Antibody substitutions against a CDGSH iron-binding protein

The target is an iron-binding zinc finger CDGSH type domain-containing protein.

Target sequence: MESFKDPGQIFAYGAAFASLAYALYTKWQVCSLSAKINHTIQKDNAKVVHSFDMEDLGNNETFCRCWKSKKFPYCDGAHNKHNKETGDNIGPLIIKQKAA

Starting antibody Fv, numbered sequentially along each chain: VH: EVQLLESGGGLVQPGGSLRLSCAASGFISPYSVLSWVRQAPGKGLEWVSSIGVGNGEIYYADSVKGRFTISRDNSKNTLYLQMNSLRAEDTAVYYCARRNIMHIIGGKGSVVWGQGTTVTVSS VL: QAVLTQPASLSASPGASASLTCTLRSGINVGDKSIKWYQQKPGSPPQYLLRYYSDSDKQQGSGVPSRFSGSKDASANAGILLISGLQSEDEADYYCMIYGSKREVFGGGTKLTVL

This is the structural model for those sequences.
Amino acid sequence: MESFKDPGQIFAYGAAFASLAYALYTKWQVCSLSAKINHTIQKDNAKVVHSFDMEDLGNNETFCRCWKSKKFPYCDGAHNKHNKETGDNIGPLIIKQKAA
Amino acid sequence: EVQLLESGGGLVQPGGSLRLSCAASGFISPYSVLSWVRQAPGKGLEWVSSIGVGNGEIYYADSVKGRFTISRDNSKNTLYLQMNSLRAEDTAVYYCARRNIMHIIGGKGSVVWGQGTTVTVSS
Amino acid sequence: QAVLTQPASLSASPGASASLTCTLRSGINVGDKSIKWYQQKPGSPPQYLLRYYSDSDKQQGSGVPSRFSGSKDASANAGILLISGLQSEDEADYYCMIYGSKREVFGGGTKLTVL
């Protein structure tokens, strides 16, 4: 068995292992964040569900699909910043009322 | 928790004007609708006007359209009702109310009422 | 013709149940509407009780006891507020409300007396 009794050699293998572990941890952390769509909205709930009665909606309502609007569930244009930063193509959901 | 406080009521002659205010303490969400609802002495509740916080859409009861103007000052967190060409039948307690049009499933609904301010239109 | 019709008064005994009705006029289907209920005691502003659209789409107001519940009677075209286990503090005026054509429409109110 080749010995790792040399303090410099033990330090080098320890540093390599720590660097690899940190890189794997960092990759896992980035992948976990990338898998989530909802980062901030009602995180104390098991599931975020919002319901509207149709009669309460305006004639032309615009809803968020990026989960980053400060007026969630309404669109505030946050998808534009998201698209610029990520190269994504997210737009809002638009609901229109038919004329009576 | 949101609290609402009306002010600006008083005694006014027919044809006169008043401006009611409703100061909100606490956060008014974009999915809120702010309303004025009045109650004549010994009578039921009558909706007057509403404004959607998120969409800015304004609606009036037919009985007040053209005479009353609803508005909101977001910087002061205050709802207004400008009442012009007042008539005897406008005599009532005026309440402001906030309701949420977004229902959080598993959550509680919330409609909050103010204490009311009295408007008397009399000679 | 009134959009919402409520009986002017109703009496019931303590501990019993009261069933308050809110009848929609012909041409408006109760199945299509969220029915909202408010309680008002003398000298006080109204207080929100609950909203009922269906058994899977309803909400209780904050601090409102579970003995207050909503339902619908489709054959009568009516919303119903059920108050079980009546207590003396339940004596009040009760209003129903629907939202229609961007307007809030209130019923005339029912005075509940607990005898």

All structures and binding effects described here are computed predictions, not experimental measurements.

Round 1. The starting design cannot be placed reliably on the target, so the contacts of heavy-chain Asn55 in CDR-H2 are unknown. What does N55F do?

Result: The substitution is predicted to be neutral and is not kept. Trading a small amide for an aromatic ring leaves the placement unresolved.

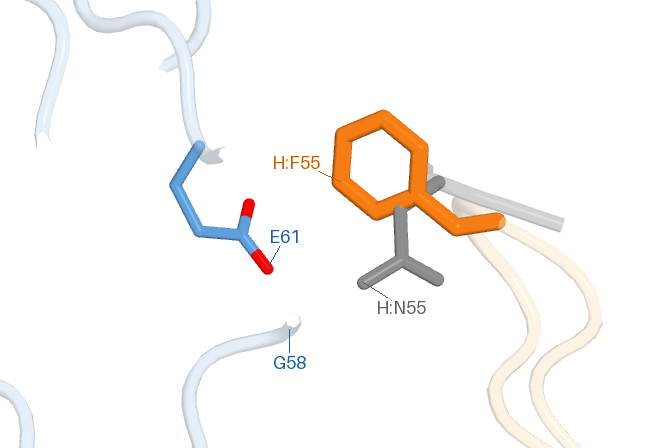
Heavy-chain N55F, with the old side chain in gray, the new one in orange and target Gly58 and Glu61 in blue. Only one of the repeated predictions is pictured each time, with dashes for its possible hydrogen bonds; the description keeps to bonds found in a majority of the models.

Round 2. Light-chain Tyr99 in CDR-L3 likewise has no assignable partners. How does Y99L fare?

Result: The modelled interface improves, making this the best design so far. The antibody now has a defined position, with Leu99 against target Glu55. A compact aliphatic side chain probably fits here better than a bulky ring.

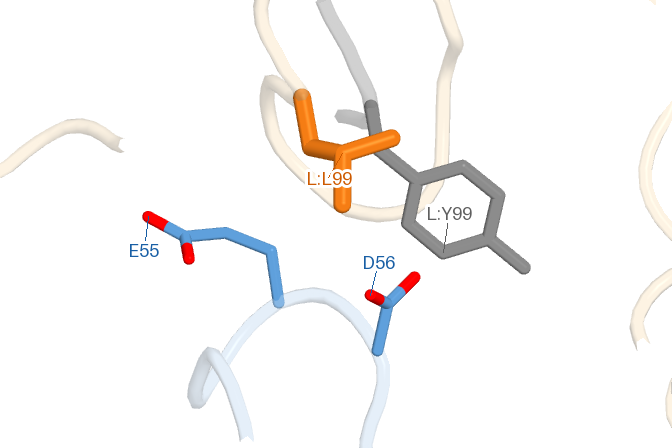
Light-chain Y99L with target Glu55 and Asp56.

Round 3. Light-chain Asp32 in CDR-L1 only grazes target Glu55. Does removing its charge with D32T matter?

Result: The predicted effect is neutral, and Asp32 stays. Threonine is just as peripheral, and a new contact between light-chain Lys33 and target Glu55 brings no evident gain.

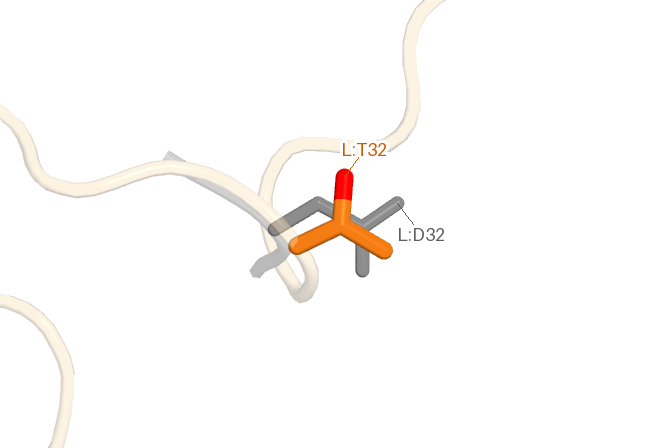
Light-chain D32T, with no target residue near enough to draw.

Round 4. Heavy-chain Arg99 in CDR-H3 forms a salt bridge with target Asp56. What follows from R99N?

Result: The modelled interface deteriorates, and the antibody's placement becomes uncertain. Short, uncharged asparagine cannot replace the salt bridge, which likely helps anchor the loop.

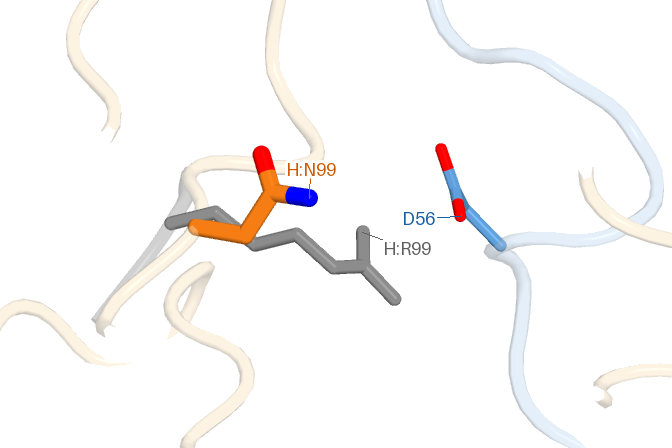
Heavy-chain R99N with target Asp56.

Round 5. Light-chain Asp57 in CDR-L2 hydrogen-bonds to target Ser51. What is the effect of D57Y?

Result: It is computed to be unfavorable, with no dependable binding geometry. Tyrosine may be too large to meet the serine as the short carboxylate does.

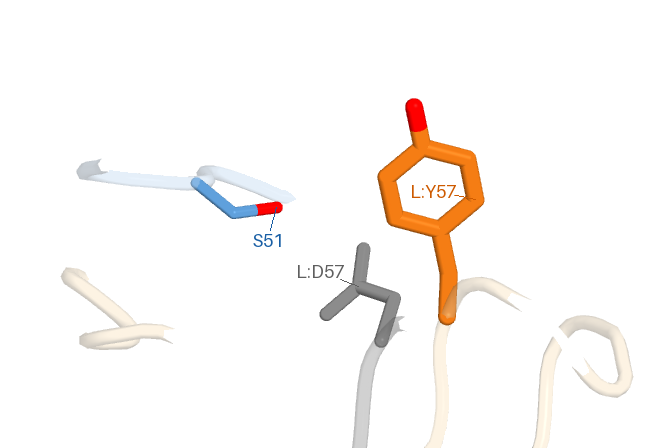
Light-chain D57Y with target Ser51.

Round 6. Heavy-chain Ile105 in CDR-H3 shares a backbone hydrogen bond with target Val49 and rests against Val49 and Ser51. How does the isomeric substitution I105L compare?

Result: The predicted effect is negative. Leucine keeps both interactions with Val49 but loses the Ser51 contact, and a new salt bridge from light-chain Arg51 to target Asp53 does not compensate. Where the side chain branches seems to matter.

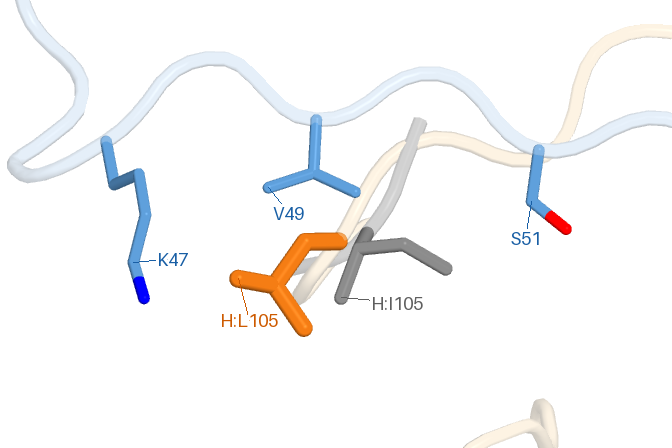
Heavy-chain I105L with target Lys47, Val49 and Ser51.

Round 7. Heavy-chain Met102 in CDR-H3 nestles among target His50, Phe52 and Pro73. What happens with M102W?

Result: The substitution is predicted to be strongly deleterious. The antibody no longer has a reliable position, suggesting that a site suited to flexible methionine cannot accommodate a large, rigid indole.

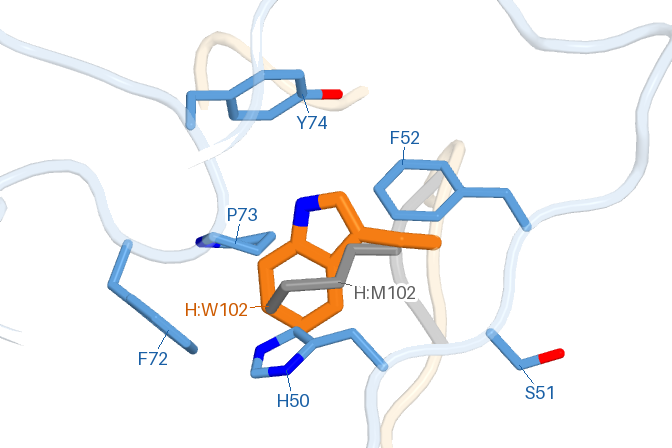
Heavy-chain M102W with target residues including His50, Phe52 and Pro73.

Round 8. Heavy-chain His103 in CDR-H3 lies against target Ser51, pairs with it backbone to backbone, and hydrogen-bonds to target Asp53. What does H103N change?

Result: The modelled interface deteriorates. Asparagine keeps the Ser51 contacts and adds a hydrogen bond to that residue's backbone, but lets go of Asp53. Although light-chain Arg51 gains a salt bridge to that aspartate, histidine's direct bond appears more valuable.

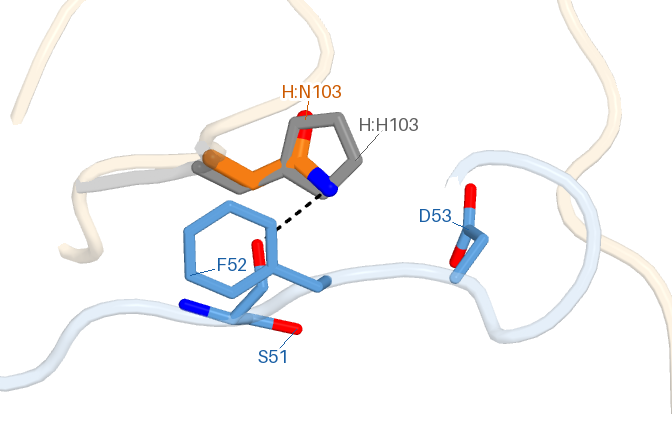
Heavy-chain H103N with target Ser51, Phe52 and Asp53.

Round 9. Heavy-chain Ile104 in CDR-H3 leans on target Gln42. How does I104S turn out?

Result: The predicted effect is strongly negative, and the complex loses its defined arrangement. The Gln42 contact alone hardly explains so large a change; isoleucine may also support the shape of the loop, where both neighbors pair with the target backbone.

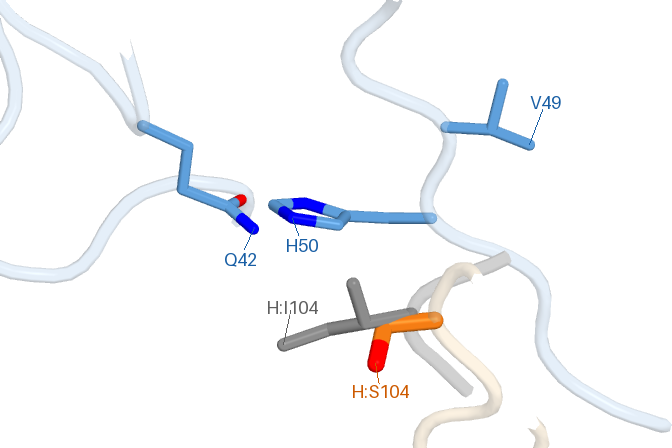
Heavy-chain I104S with target Gln42, Val49 and His50.

Round 10. Light-chain Lys102 in CDR-L3 hydrogen-bonds to the backbone of target Leu57. What comes of K102Q?

Result: The modelled interface fares about the same, so Lys102 remains. Glutamine contacts target Glu55 instead, which suggests that the original bond is replaceable.

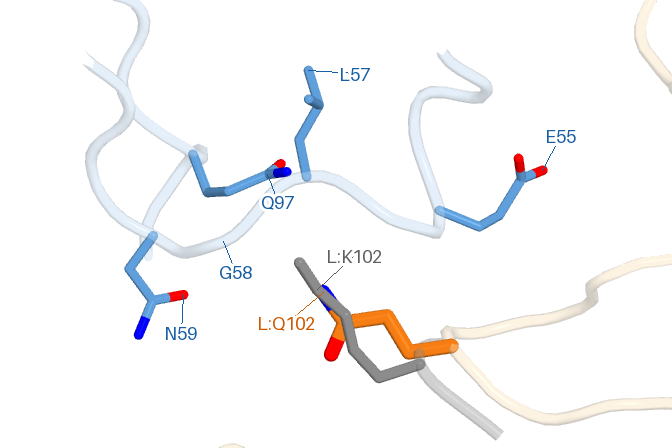
Light-chain K102Q with target residues including Glu55 and Leu57.

Round 11. Heavy-chain Glu57 in CDR-H2 sits against target Gly58 and hydrogen-bonds to the backbone of target Asn59. What does the charge reversal E57R do?

Result: It is computed to be favorable and joins light-chain Y99L in the best design so far. Arginine only brushes Gly58 and Asn59, and light-chain Lys102 loses its bond to target Leu57, so direct contacts do not explain the gain. A positive charge may better complement the target's acidic Glu55, Asp56 and Glu61.

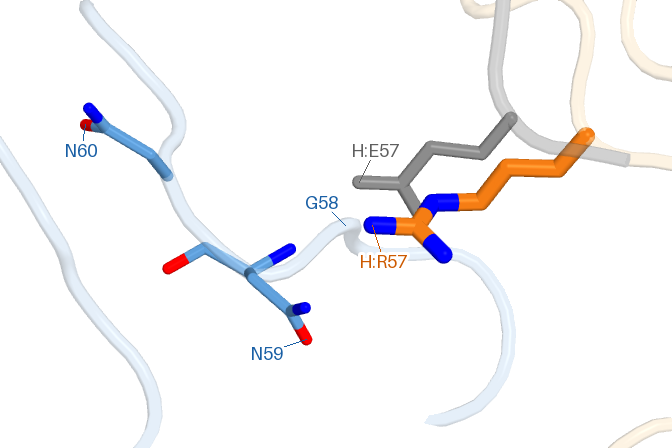
Heavy-chain E57R with target Gly58, Asn59 and Asn60.

Round 12. Light-chain Leu99 rests on target Glu55. How does the polar substitution L99N fare?

Result: The change is predicted to be deleterious. Asparagine hydrogen-bonds to target Asp56, and light-chain Lys36 gains a salt bridge with target Asp53. These additions may not repay the loss of leucine's packing and the cost of taking polar groups out of water.

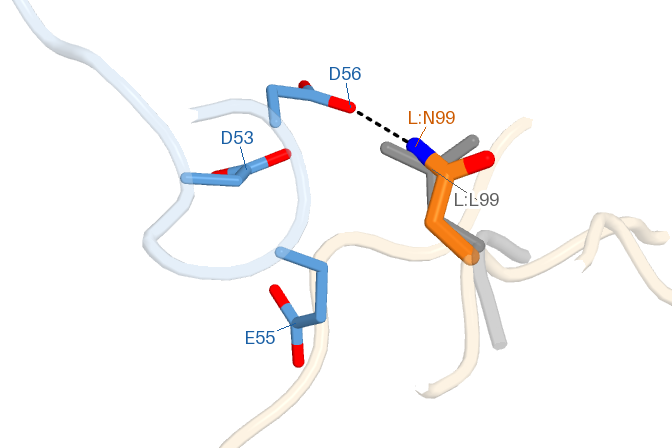
Light-chain L99N with target Asp53, Glu55 and Asp56.

Round 13. Starting again from light-chain Leu99 and its contact with target Glu55, what does L99F do?

Result: The modelled interface deteriorates. Phenylalanine reaches both Glu55 and Asp56 on the target, but heavy-chain His103 loses its hydrogen bond to target Asp53. The larger ring may disturb the neighboring fit.

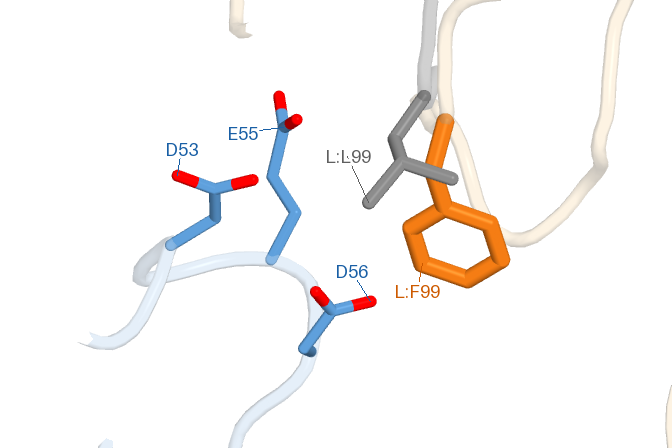
Light-chain L99F with target Asp53, Glu55 and Asp56.

Round 14. What if L99H replaces light-chain Leu99, against target Glu55, with a small polar ring?

Result: This is computed to be unfavorable, and leucine stays. Histidine only skims target Glu55 and Asp56, while heavy-chain Tyr31 loses its bond to the backbone of target Lys71. Leucine outranks tyrosine, asparagine, phenylalanine and histidine, which points to a preference for a medium-sized aliphatic group.

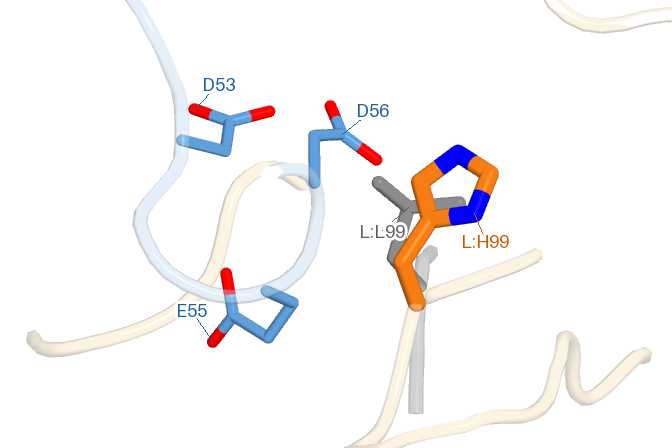
Light-chain L99H with target Asp53, Glu55 and Asp56.

Round 15. Heavy-chain Gly106 in CDR-H3 makes marginal contact with target Asn45. What is the effect of adding a side chain with G106S?

Result: The predicted effect is negative. Serine hydrogen-bonds to Asn45 and to the backbone of target Lys47, so the contacts offer no explanation. The loop may need glycine's conformational freedom.

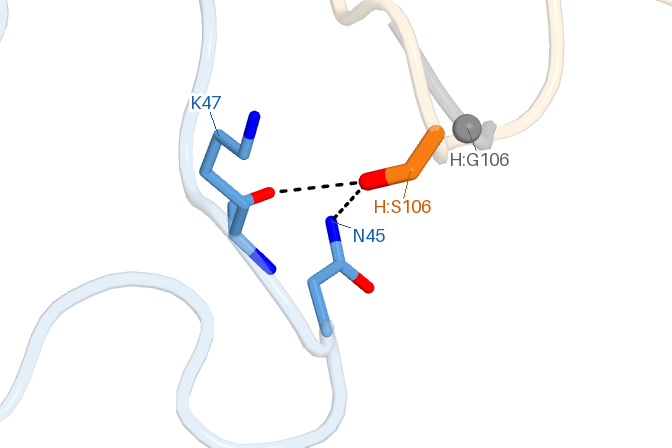
Heavy-chain G106S with target Asn45 and Lys47.

Round 16. Heavy-chain Ile105 still touches target Val49 and Ser51 and pairs with the Val49 backbone. How does I105M compare?

Result: The substitution is predicted to be deleterious. Like leucine, methionine keeps the Val49 interactions and loses Ser51. Hydrophobicity alone seems insufficient, and isoleucine's beta branch may suit both this surface and an extended backbone.

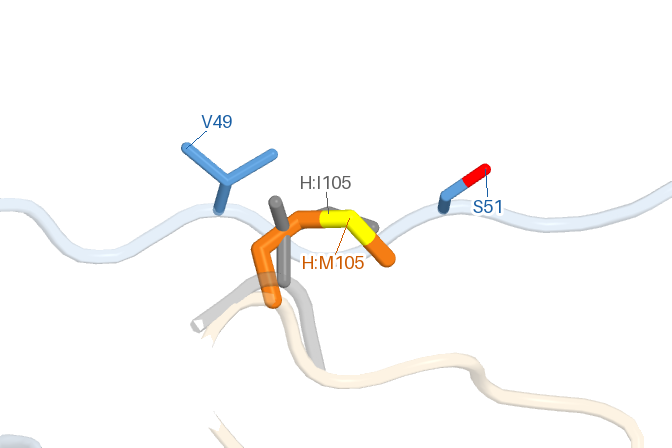
Heavy-chain I105M with target Val49 and Ser51.

Round 17. Heavy-chain Tyr31 in CDR-H1 hydrogen-bonds to the backbones of target Lys71 and Phe72 and lies against target Tyr74. What happens with Y31V?

Result: The modelled interface improves, and the substitution is kept. Valine gives up the hydrogen bonds but sits against target Pro73 and Tyr74, and heavy-chain Pro30 now meets Tyr74 too. The smaller side chain probably lets the loop settle closer to these rings.

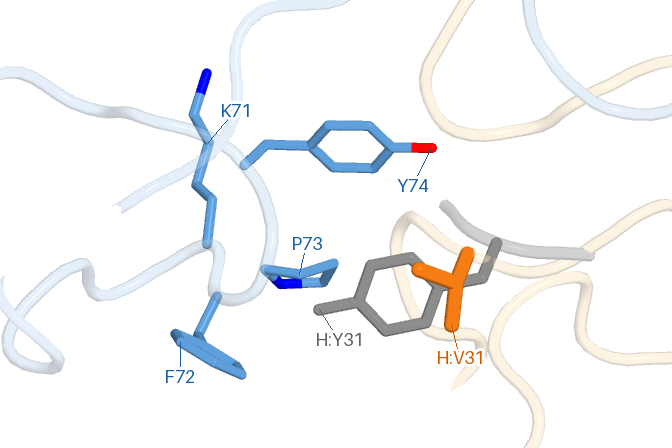
Heavy-chain Y31V with target Lys71, Phe72, Pro73 and Tyr74.

The best design overall combines heavy-chain Y31V/E57R with light-chain Y99L. It is computed to be far more favorable than the start, with moderate confidence in its modelled interface.

Final sequence: VH: EVQLLESGGGLVQPGGSLRLSCAASGFISPVSVLSWVRQAPGKGLEWVSSIGVGNGRIYYADSVKGRFTISRDNSKNTLYLQMNSLRAEDTAVYYCARRNIMHIIGGKGSVVWGQGTTVTVSS VL: QAVLTQPASLSASPGASASLTCTLRSGINVGDKSIKWYQQKPGSPPQYLLRYYSDSDKQQGSGVPSRFSGSKDASANAGILLISGLQSEDEADYYCMILGSKREVFGGGTKLTVL

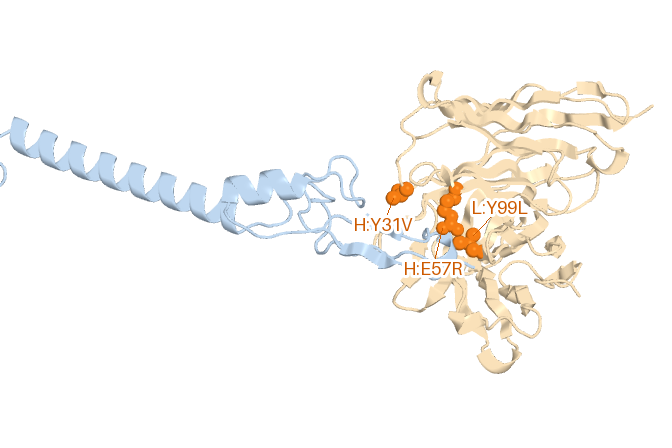
The final complex, with the target in pale blue, the antibody in pale orange and the side chains that differ from the start as orange spheres.

The predictions favor an interface built around heavy-chain CDR-H3. There, positively charged Arg99 pairs with target Asp56, flexible Met102 fits among target His50, Phe52 and Pro73, and hydrophobic Ile104 lies on target Gln42. Heavy-chain His103 and Ile105 bond to the backbones of target Ser51 and Val49, with histidine also reaching target Asp53 and isoleucine supplying a beta-branched shape. Heavy-chain Ile101 contacts target Phe52 and Asp56, though no round tests it.

Around this core, the predictions favor a small hydrophobic residue at heavy-chain position 31, arginine over glutamate at heavy-chain 57, glycine at heavy-chain 106, aspartate at light-chain 57 and leucine at light-chain 99. They disfavor bulky rings at heavy-chain 102 and light-chain 57 and 99, as well as small polar replacements in the CDR-H3 core. Extra hydrogen bonds are a poor guide on this target, since several variants gain them and are still predicted to be deleterious.